# Shaping a nanobody against aspartate carbamoyltransferase

The target, an aspartate carbamoyltransferase sequence from Pseudomonadota (possibly a single domain): MSQTTHVFERTPDGGVQKVVLKDGADPAQLRLVRQHLQDIGDQFAKGDFSGPETIHGHDMPGLEALRQAKPGEMSVKYADLQNGAQLQFIASRPELIHALHSWIGAQLGDHGKDAVEGHSAHHHSMH

The starting nanobody: QVQLQESGGGLVQAGGSLRLSCAASGNKRLSYFMGWYRQAPGKEREFVAAISSSGRTGYADSVKGRFTISRDNAKNTVYLQMNSLKPEDTAVYYCASFFGAYWGQGTQVTVSS

Modelled complex:
């Protein structure tokens, strides 16, 4: 049974990546998750989209648009969660938003059963 | 399907060393969180060590300073170097991805006093 849940959400202005540990996880695992997402955020802020979680960085649709983004056109914000960590990605142009969605879609494919595409926090209430 | 295969276990005297290896097979590369867990008879499986794809590591307090986790992404392999072994380290050691989404079959480590 996995001790983590990876949530990747496409949002109208970008996306969110969350990693949440289940109750009972060792404190060292929580520290590792937070350090790792901070590293991803730092790499993304520097325009480095070849991070360890990207398996097909070359030739992926939209990746070149991400690499060519101008300062201020994209941002990433790190936050602690109670049992995990979060990255929020925001882009200012439709082309960059579409590229982020493709990048997030590739991440969902990489993580298998531990990754889910997230919905808004109120998705179940919309049935 | 993804398989994780551990090797390197065995019988060793207290104070000795072992190096465990874990190779991933199939069409998958190592996951961005890889780790080692262990289970002694009659006890719950416990976290030992983990490593991220960027090389950051985390250890349970009981092994910190004695065990070192590492990975070689080109060889699709994770290692656990175990030094200064104690009888309390006797267990089946499991390699795992994503903090337990996929598990190996385990390798027995027995530390005699």
């Amino acid at each position: 049974m996995s001790q983590t849940t990876h949530v990747f959400e496409r949002t109208p202005d970008g996306g969110v990546q969350k990693v949440v540990l289940k109750d009972g996880a060792d404190p060292a695992q929580l520290r590792l998750v937070r350090q790792h997402l901070q590293d991803i955020g730092d790499q993304f802020a520097k325009g480095d989209f070849s991070g360890p979680e990207t398996i097909h960085g070359h030739d992926m649709p939209g990746l070149e648009a991400l690499r060519q983004a101008k300062p201020g056109e994209m941002s990433v914000k790190y936050a602690d969660l109670q049992n995990g960590a979060q990255l929020q990605f925001i882009a200012s142009r439709p082309e960059l938003i579409h590229a982020l969605h493709s990048w997030i879609g590739a991440q969902l494919g990489d993580h298998g059963k531990d990754a889910v595409e997230g919905h808004s926090a109120h998705h179940h209430s919309m049935h | 399907q993804v398989q994780l295969q551990e090797s390197g276990g065995g019988l060793v005297q207290a104070g000795g060393s072992l190096r465990l290896s874990c190779a991933a097979s199939g069409n998958k590369r190592l996951s961005y969180f890889m780790g080692w867990y262990r289970q002694a008879p009659g006890k719950e499986r416990e976290f030992v060590a983990a490593i991220s794809s960027s090389g950051r590591t985390g250890y349970a307090d009981s092994v910190k300073g004695r065990f070192t986790i590492s990975r070689d992404n080109a060889k699709n392999t994770v290692y656990l170097q175990m030094n200064s072994l104690k009888p309390e380290d006797t267990a089946v050691y499991y390699c795992a991805s994503f903090f337990g989404a996929y598990w190996g079959q385990g390798t027995q480590v027995t530390v005699s006093s």

The site includes the target's N-terminal segment, from Met1 to His6, and a helical face running from Ala28 to Asp39. Pro52 and Glu53 form another patch, as do Asp110 and His111. Numbering is sequential along each chain, with no antibody scheme applied.

All structures and binding outcomes here are computational estimates, and none has been measured. Each mutant is made from the best design so far, called the parent, and is compared with it. Swaps are always in the binder, and target residues are marked as such.

## The binder's loops and the target's helical face

With Phe33Ser/Ser53Tyr/Ala101Lys in place, the target is predicted to be engaged far worse than by the parent. The mutant has no reliable modelled pose. In the parent, Phe33 of CDR1 rests on target His6, Leu32, Val33 and His36, a surface serine is too small to cover. Lys101 also brings a positive charge near target Lys113. Either could contribute.

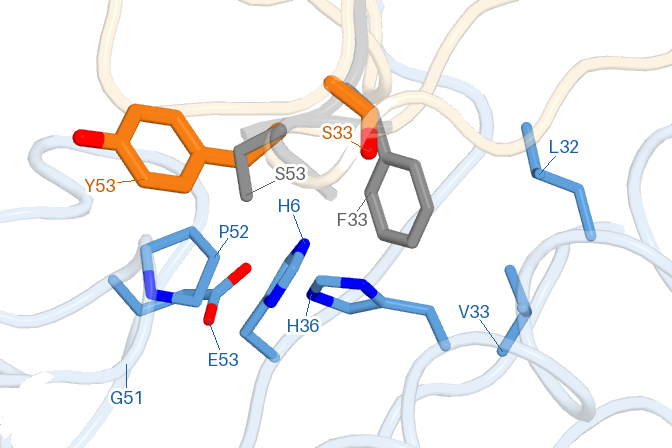
Phe33Ser and Ser53Tyr laid onto the parent's pose near target Leu32, His36 and Pro52, with old side chains gray, new ones orange and target residues blue. These views use one predicted model apiece and draw its polar contacts as dashes; only those that persist from model to model count as bonds in the text.

For Phe33Thr/Arg56Lys/Phe98Tyr, the computed consequence is that binding worsens sharply, again without a dependable pose. Besides removing the Phe33 ring, the swaps alter Arg56, which forms a salt bridge with target Asp39, and Phe98, which lies against target His111 and Asp114. Their effects cannot be separated.

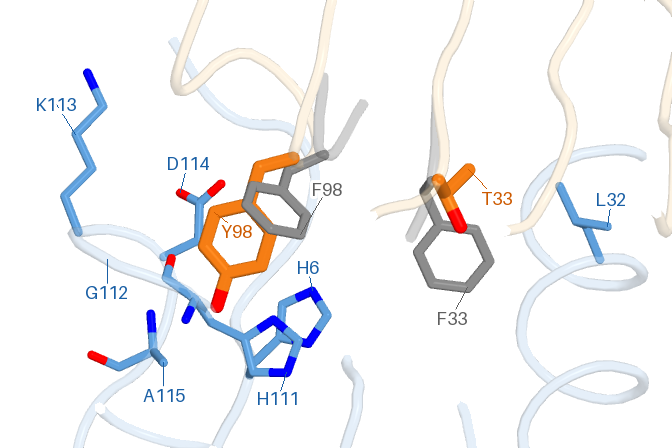
Phe98Tyr and Phe33Thr laid onto the parent's pose, with target His6, Leu32, His111 and Asp114.

Predicted binding with Ser52Leu/Ser53Arg improves, and this mutant becomes the parent. In CDR2, Ser52 meets only target His36, whereas leucine also reaches target Leu32. Arg53 turns a glancing contact into a salt bridge with target Asp110. Both added hydrophobic contact and charge pairing plausibly help, although the pose also shifts, bringing Phe98 onto target Gln29 and Val33.

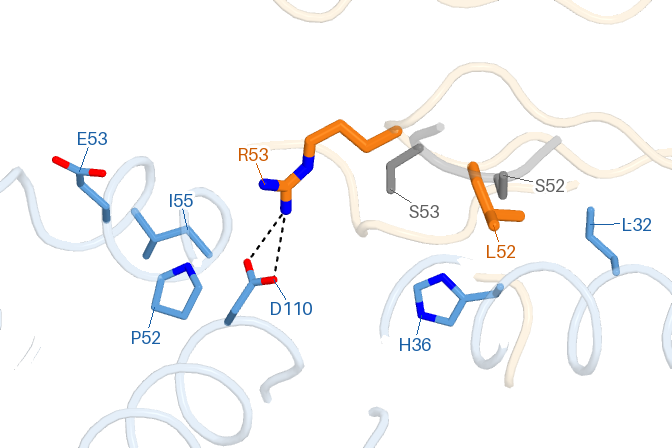
Ser52Leu and Ser53Arg with target Leu32, His36, Pro52 and Asp110.

In this model, Ser31Ile/Phe33Glu/Phe98Asn appears to leave the binder better at binding the target, and all three swaps are carried forward. The new side chains do not explain the gain: position 31 gives up a hydrogen bond to target Asp114, and two aromatic rings give way to residues that make little or no contact. The benefit may come from another shift in pose, in which Tyr37 meets target Gln3, Arg53 settles on target Pro52, and Ser54 hydrogen-bonds to target Asp39. Phe33 is thus dispensable in this setting.

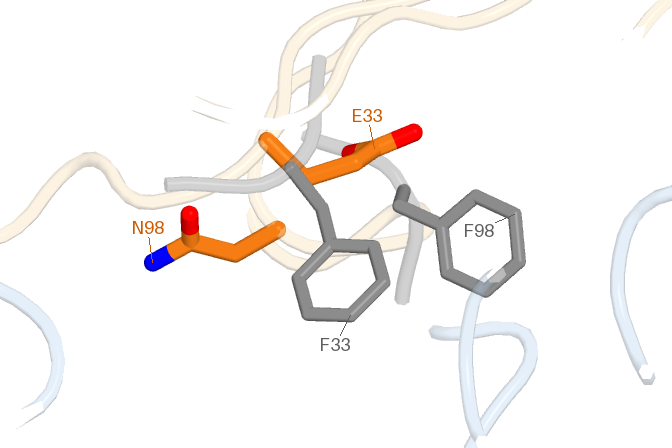
Phe98Asn and Phe33Glu, with the old binder laid onto the new pose and no target residue near enough to draw.

## CDR3 and the target's N-terminus

The predicted call for Ile31Asp/Gly58Val/Phe99Tyr is a large loss, and no trustworthy pose emerges. The parent's Phe99 pairs its backbone with target Gln3 and sets its ring against target Thr4, Leu32 and Val33. A hydroxyl may be unwelcome on that largely nonpolar surface. Equally, valine may crowd position 58, where glycine skims the target's helix.

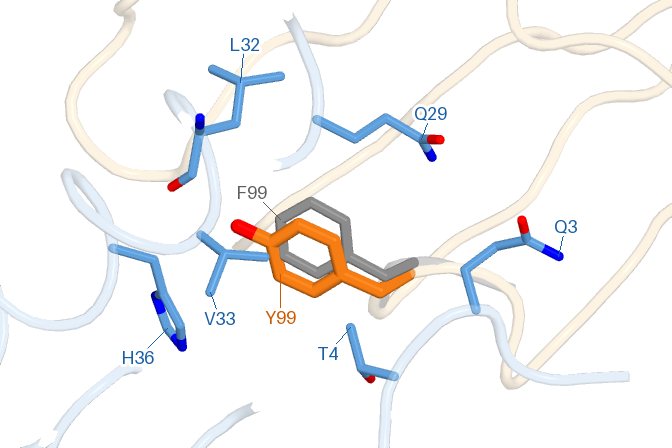
Phe99Tyr laid onto the parent's pose, among target Gln3, Thr4, Leu32 and Val33.

With Arg53Leu/Gly100Ile in place, modelled engagement is far poorer than the parent's. Leu53 loses the contact with target Pro52. Ile100 touches target Gln3, but the pose moves and two backbone hydrogen bonds disappear, from position 100 to target Ser2 and from Phe99 to target Gln3. Glycine may permit a close backbone approach that a branched side chain prevents.

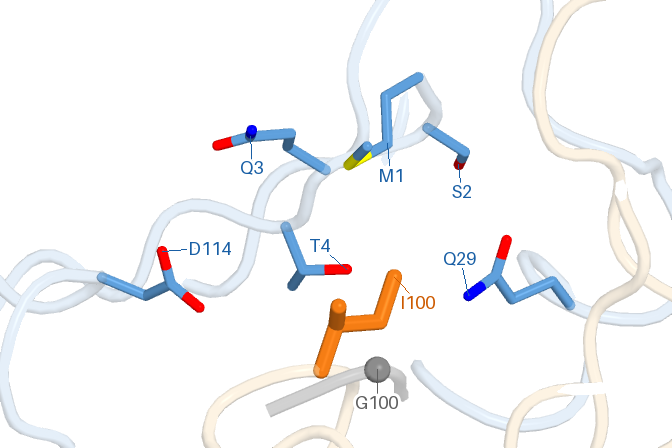
Gly100Ile beside target Ser2, Gln3 and Thr4.

## CDR1 and the surface around target His36

The expected consequence of Tyr32Leu/Ser54Tyr is that binding worsens greatly. Tyr32 hydrogen-bonds to target His6 and lies against target His36, Glu53 and His111, of which leucine keeps only His36. Tyr54 trades serine's hydrogen bond to target Asp39 for packing against that residue and target Gln43. Arg53 also leaves target Pro52, and new contacts elsewhere do not appear to compensate.

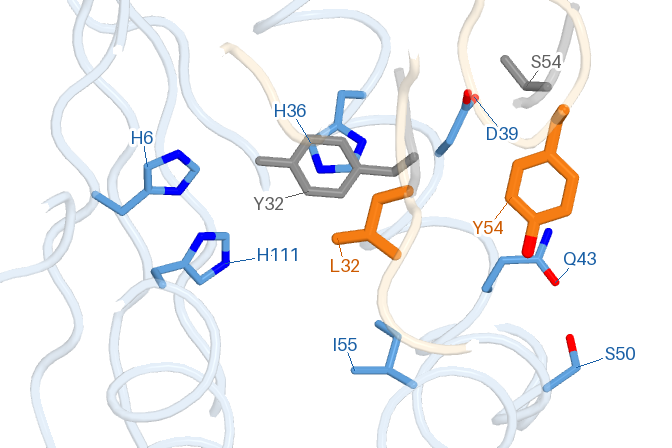
Tyr32Leu and Ser54Tyr with target His6, His36, Asp39 and Gln43.

Computed binding with Tyr32Ala/Arg56Val/Ala101Glu holds about level, and the parent is retained. Alanine gives up nearly all of Tyr32's contacts, and the Ser54 bond to target Asp39 goes too. Val56 still meets target Gln35, while Glu101 gains a hydrogen bond to target His111, despite the like charge of target Asp114 nearby. Gains may offset losses here, so neither Tyr32 nor the Ser54 bond is strictly required.

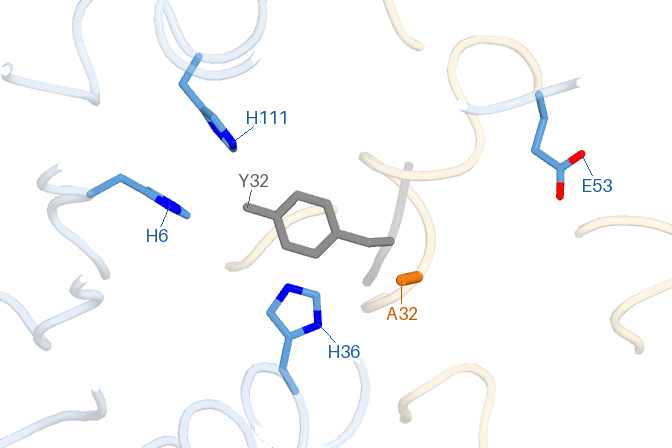
Tyr32Ala with target His6, His36, Glu53 and His111.

In the model, Tyr32Trp/Ala50Pro/Thr57Arg leaves the binder far worse at binding. Tryptophan touches target His6 and His36 but lacks tyrosine's hydrogen bond. Arg57 preserves a backbone bond to target Arg31. Pro50 gains contact with target Leu32 while Phe99 loses it, and the Ser54 bond breaks. Proline might distort the base of CDR2, but no swap is tested alone.

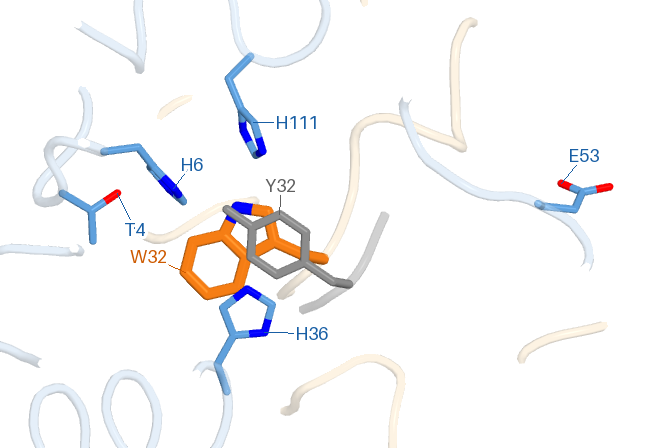
Tyr32Trp with target Thr4, His6, His36 and His111.

## The rim near target Asp110

The modelled call for Leu30Arg/Arg56Thr/Ala101Glu is a gain, making this mutant the parent. Leu30 lies against target Asp110, whereas arginine only brushes it and target Pro52 and Ile55. Thr56 keeps the contact with target Gln35, and Glu101 stays peripheral. The contacts offer no clear explanation, though a positive side chain may suit the acidic neighborhood better than leucine does.

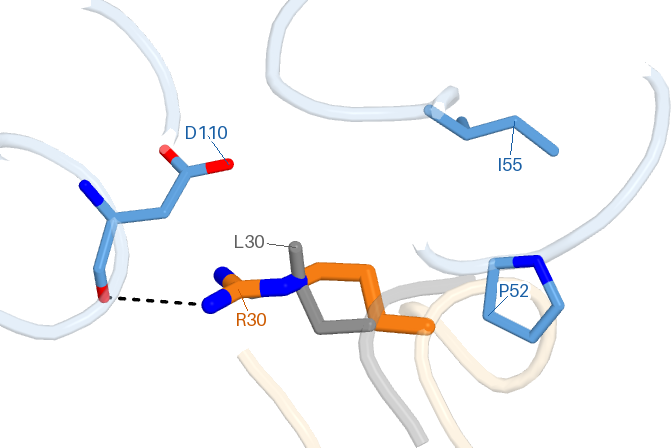
Leu30Arg near target Pro52, Ile55 and Asp110.

With Phe99His/Glu101Tyr in place, the target is predicted to be engaged worse than by the parent. His99 keeps the backbone bond to target Gln3 and adds a hydrogen bond to target Gln29, but no longer covers target Leu32 and Val33. Tyr101 gains packing on target His111 and Asp114. The lost hydrophobic contact seems to outweigh these additions.

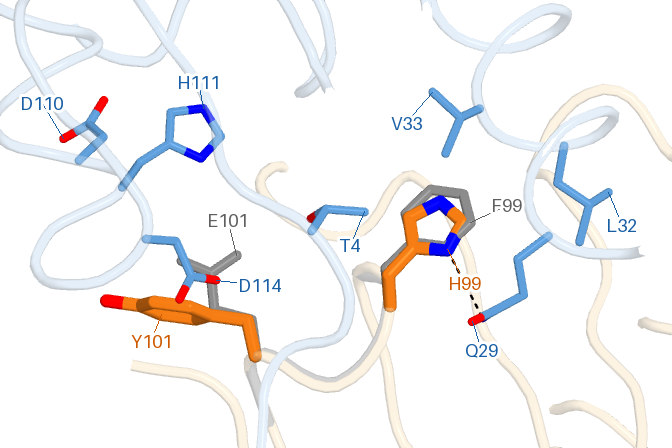
Phe99His and Glu101Tyr with target Gln29, Leu32, Val33, His111 and Asp114.

## The patch around target Pro52

For Arg29Ile/Tyr32Asn/Asn98Gln, the prediction is that binding worsens substantially. Positions 29 and 98 make slight contact at most, before or after. Tyr32 now rests on target His36 and Pro52, and asparagine keeps only His36. As the pose shifts, Arg53 also leaves target Pro52, so uncovering this proline may be part of the cost.

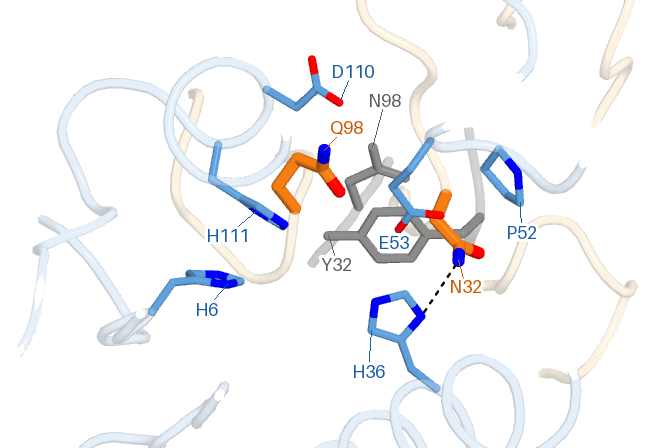
Tyr32Asn and Asn98Gln with target His6, His36, Pro52 and His111.

Expected binding with Arg30His/Tyr59Phe/Asn98Pro worsens. His30 and Phe59 only graze the target, like the residues they replace, while Pro98 gains a backbone hydrogen bond to target Gln29. The binder repositions, adding several contacts but pulling Tyr32 off target His36. These changes point to no single cause.

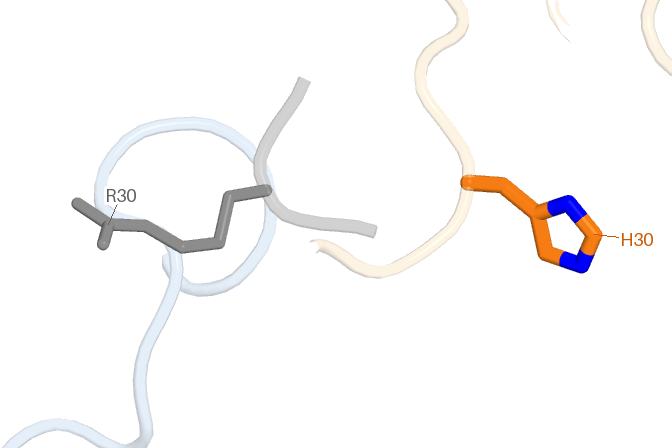
Arg30His, with the old binder laid onto the new pose and no target residue within drawing range.

## CDR2 and CDR3 along the helix and N-terminus

In this model, Leu52Tyr/Arg53Phe/Gly58Val appears to leave the binder much worse at binding, with no credible pose. The parent's Leu52 fits against target Leu32, Gln35 and His36, where tyrosine may be too bulky. Phe53 replaces the arginine that lies on target Pro52. Both mutants carrying Val58 lack a reliable pose, which casts suspicion on it without isolating it.

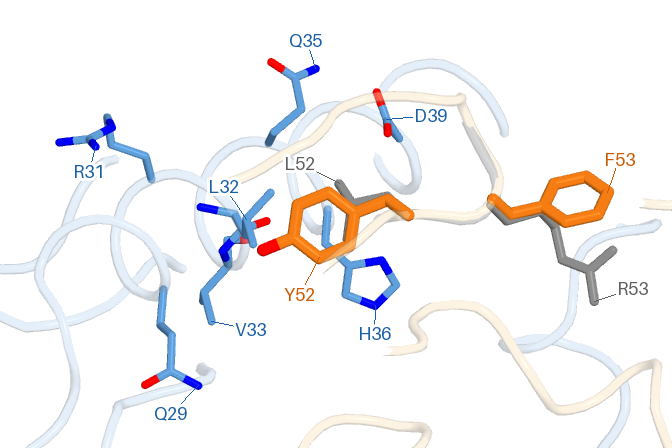
Leu52Tyr and Arg53Phe laid onto the parent's pose, with target Leu32, Gln35, His36 and Asp39.

The computed call for Tyr59Trp/Asn98His/Gly100Phe is a large loss. Positions 59 and 98 remain marginal. Phe100 finds no steady partner, and the backbone bonds to target Ser2 and Gln3 both vanish, as does the Ser54 bond. The same backbone pairing fails with Ile100, strengthening the inference that it depends on glycine.

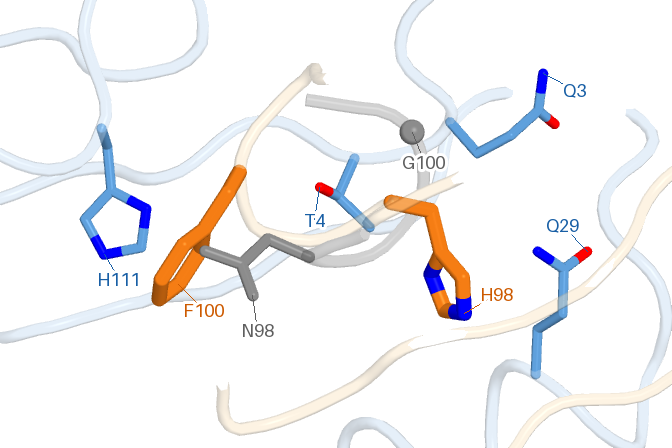
Gly100Phe and Asn98His near target Gln3, Thr4, Gln29 and His111, with the old binder laid onto the new pose.

With Arg29Leu/Leu52Phe/Thr56Ala in place, predicted engagement is far weaker than the parent's. Position 29 stays at the fringe. Phe52 keeps target Leu32 and His36, but neither it nor Ala56 holds target Gln35, and Ser54 loses target Asp39. CDR2 seems to loosen its hold along this side of the helix.

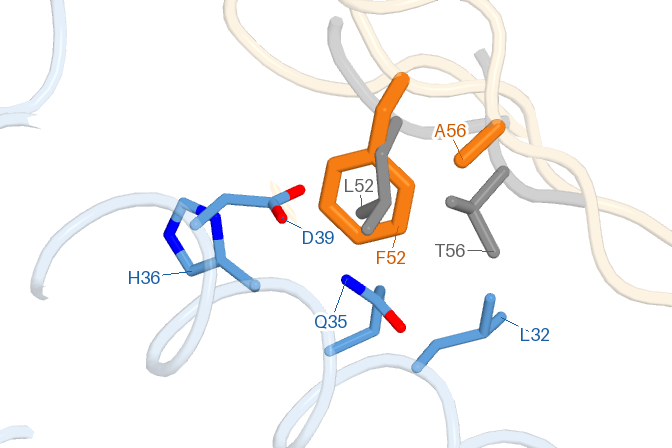
Leu52Phe and Thr56Ala with target Leu32, Gln35, His36 and Asp39.

The modelled consequence of Tyr32Gly/Arg53Ile/Phe99Leu is that binding worsens steeply. Gly32 surrenders the packing on target His36 and Pro52, although Ile53 still covers the proline. The Ser54 bond is lost. Leu99 retains target Gln3 and Thr4 but misses target Leu32 and Val33, suggesting that hydrophobicity without phenylalanine's reach is insufficient.

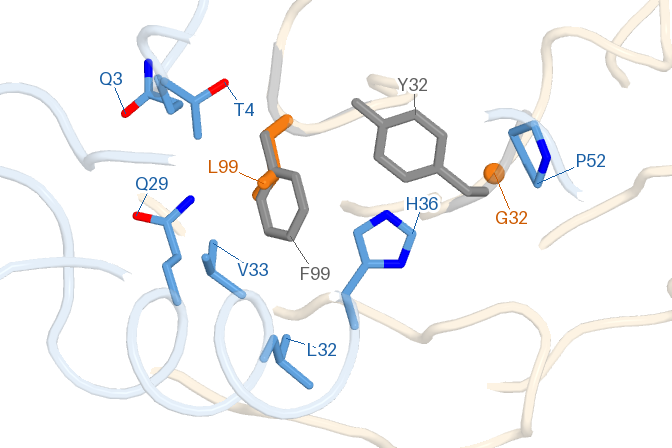
Phe99Leu and Tyr32Gly with target Thr4, Leu32, Val33, His36 and Pro52.

## What the target wants from a binder

The best design carries Leu30Arg/Ser31Ile/Phe33Glu/Ser52Leu/Ser53Arg/Arg56Thr/Phe98Asn/Ala101Glu. It is predicted to bind far better than the starting nanobody, through a confidently modelled interface.

Its sequence: QVQLQESGGGLVQAGGSLRLSCAASGNKRRIYEMGWYRQAPGKEREFVAAILRSGTTGYADSVKGRFTISRDNAKNTVYLQMNSLKPEDTAVYYCASNFGEYWGQGTQVTVSS

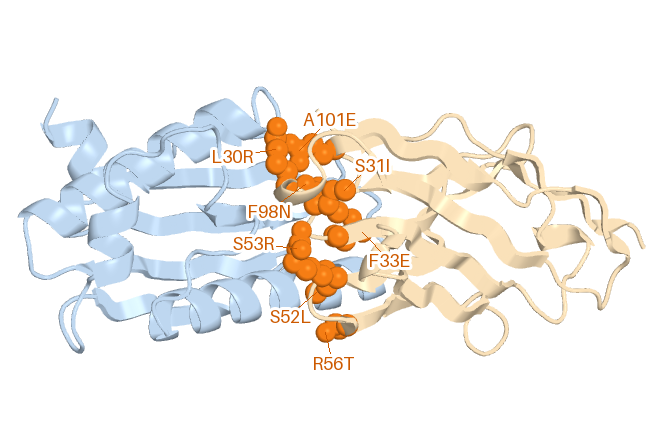
The whole final complex, with the target pale blue, the binder pale orange and side chains that differ from the start as orange spheres.

Because the swaps come in groups, the preferences at individual positions are inferences. In CDR3, the predictions favor phenylalanine at 99, reaching target Leu32 and Val33, followed by glycine at 100, so that the backbone can pair with target Gln3 and Ser2.

In CDR2, they favor a medium-sized aliphatic residue, leucine, at 52 against target Leu32, Gln35 and His36. Arginine at 53 covers target Pro52, serine at 54 hydrogen-bonds to target Asp39, and position 56 meets target Gln35 with threonine, though valine and arginine also reach it. Tyr32 bridges target His36 and Pro52, but alanine is tolerated in one combination. Framework Tyr37 and Phe47 support the interface around target Gln29 and are never varied.

The predictions argue against bulk at 100, polar or shorter replacements at 99, aromatic rings at 52 and, more tentatively, valine at 58. They favor preserving the helix packing and N-terminal backbone pairing over collecting extra contacts at the rim.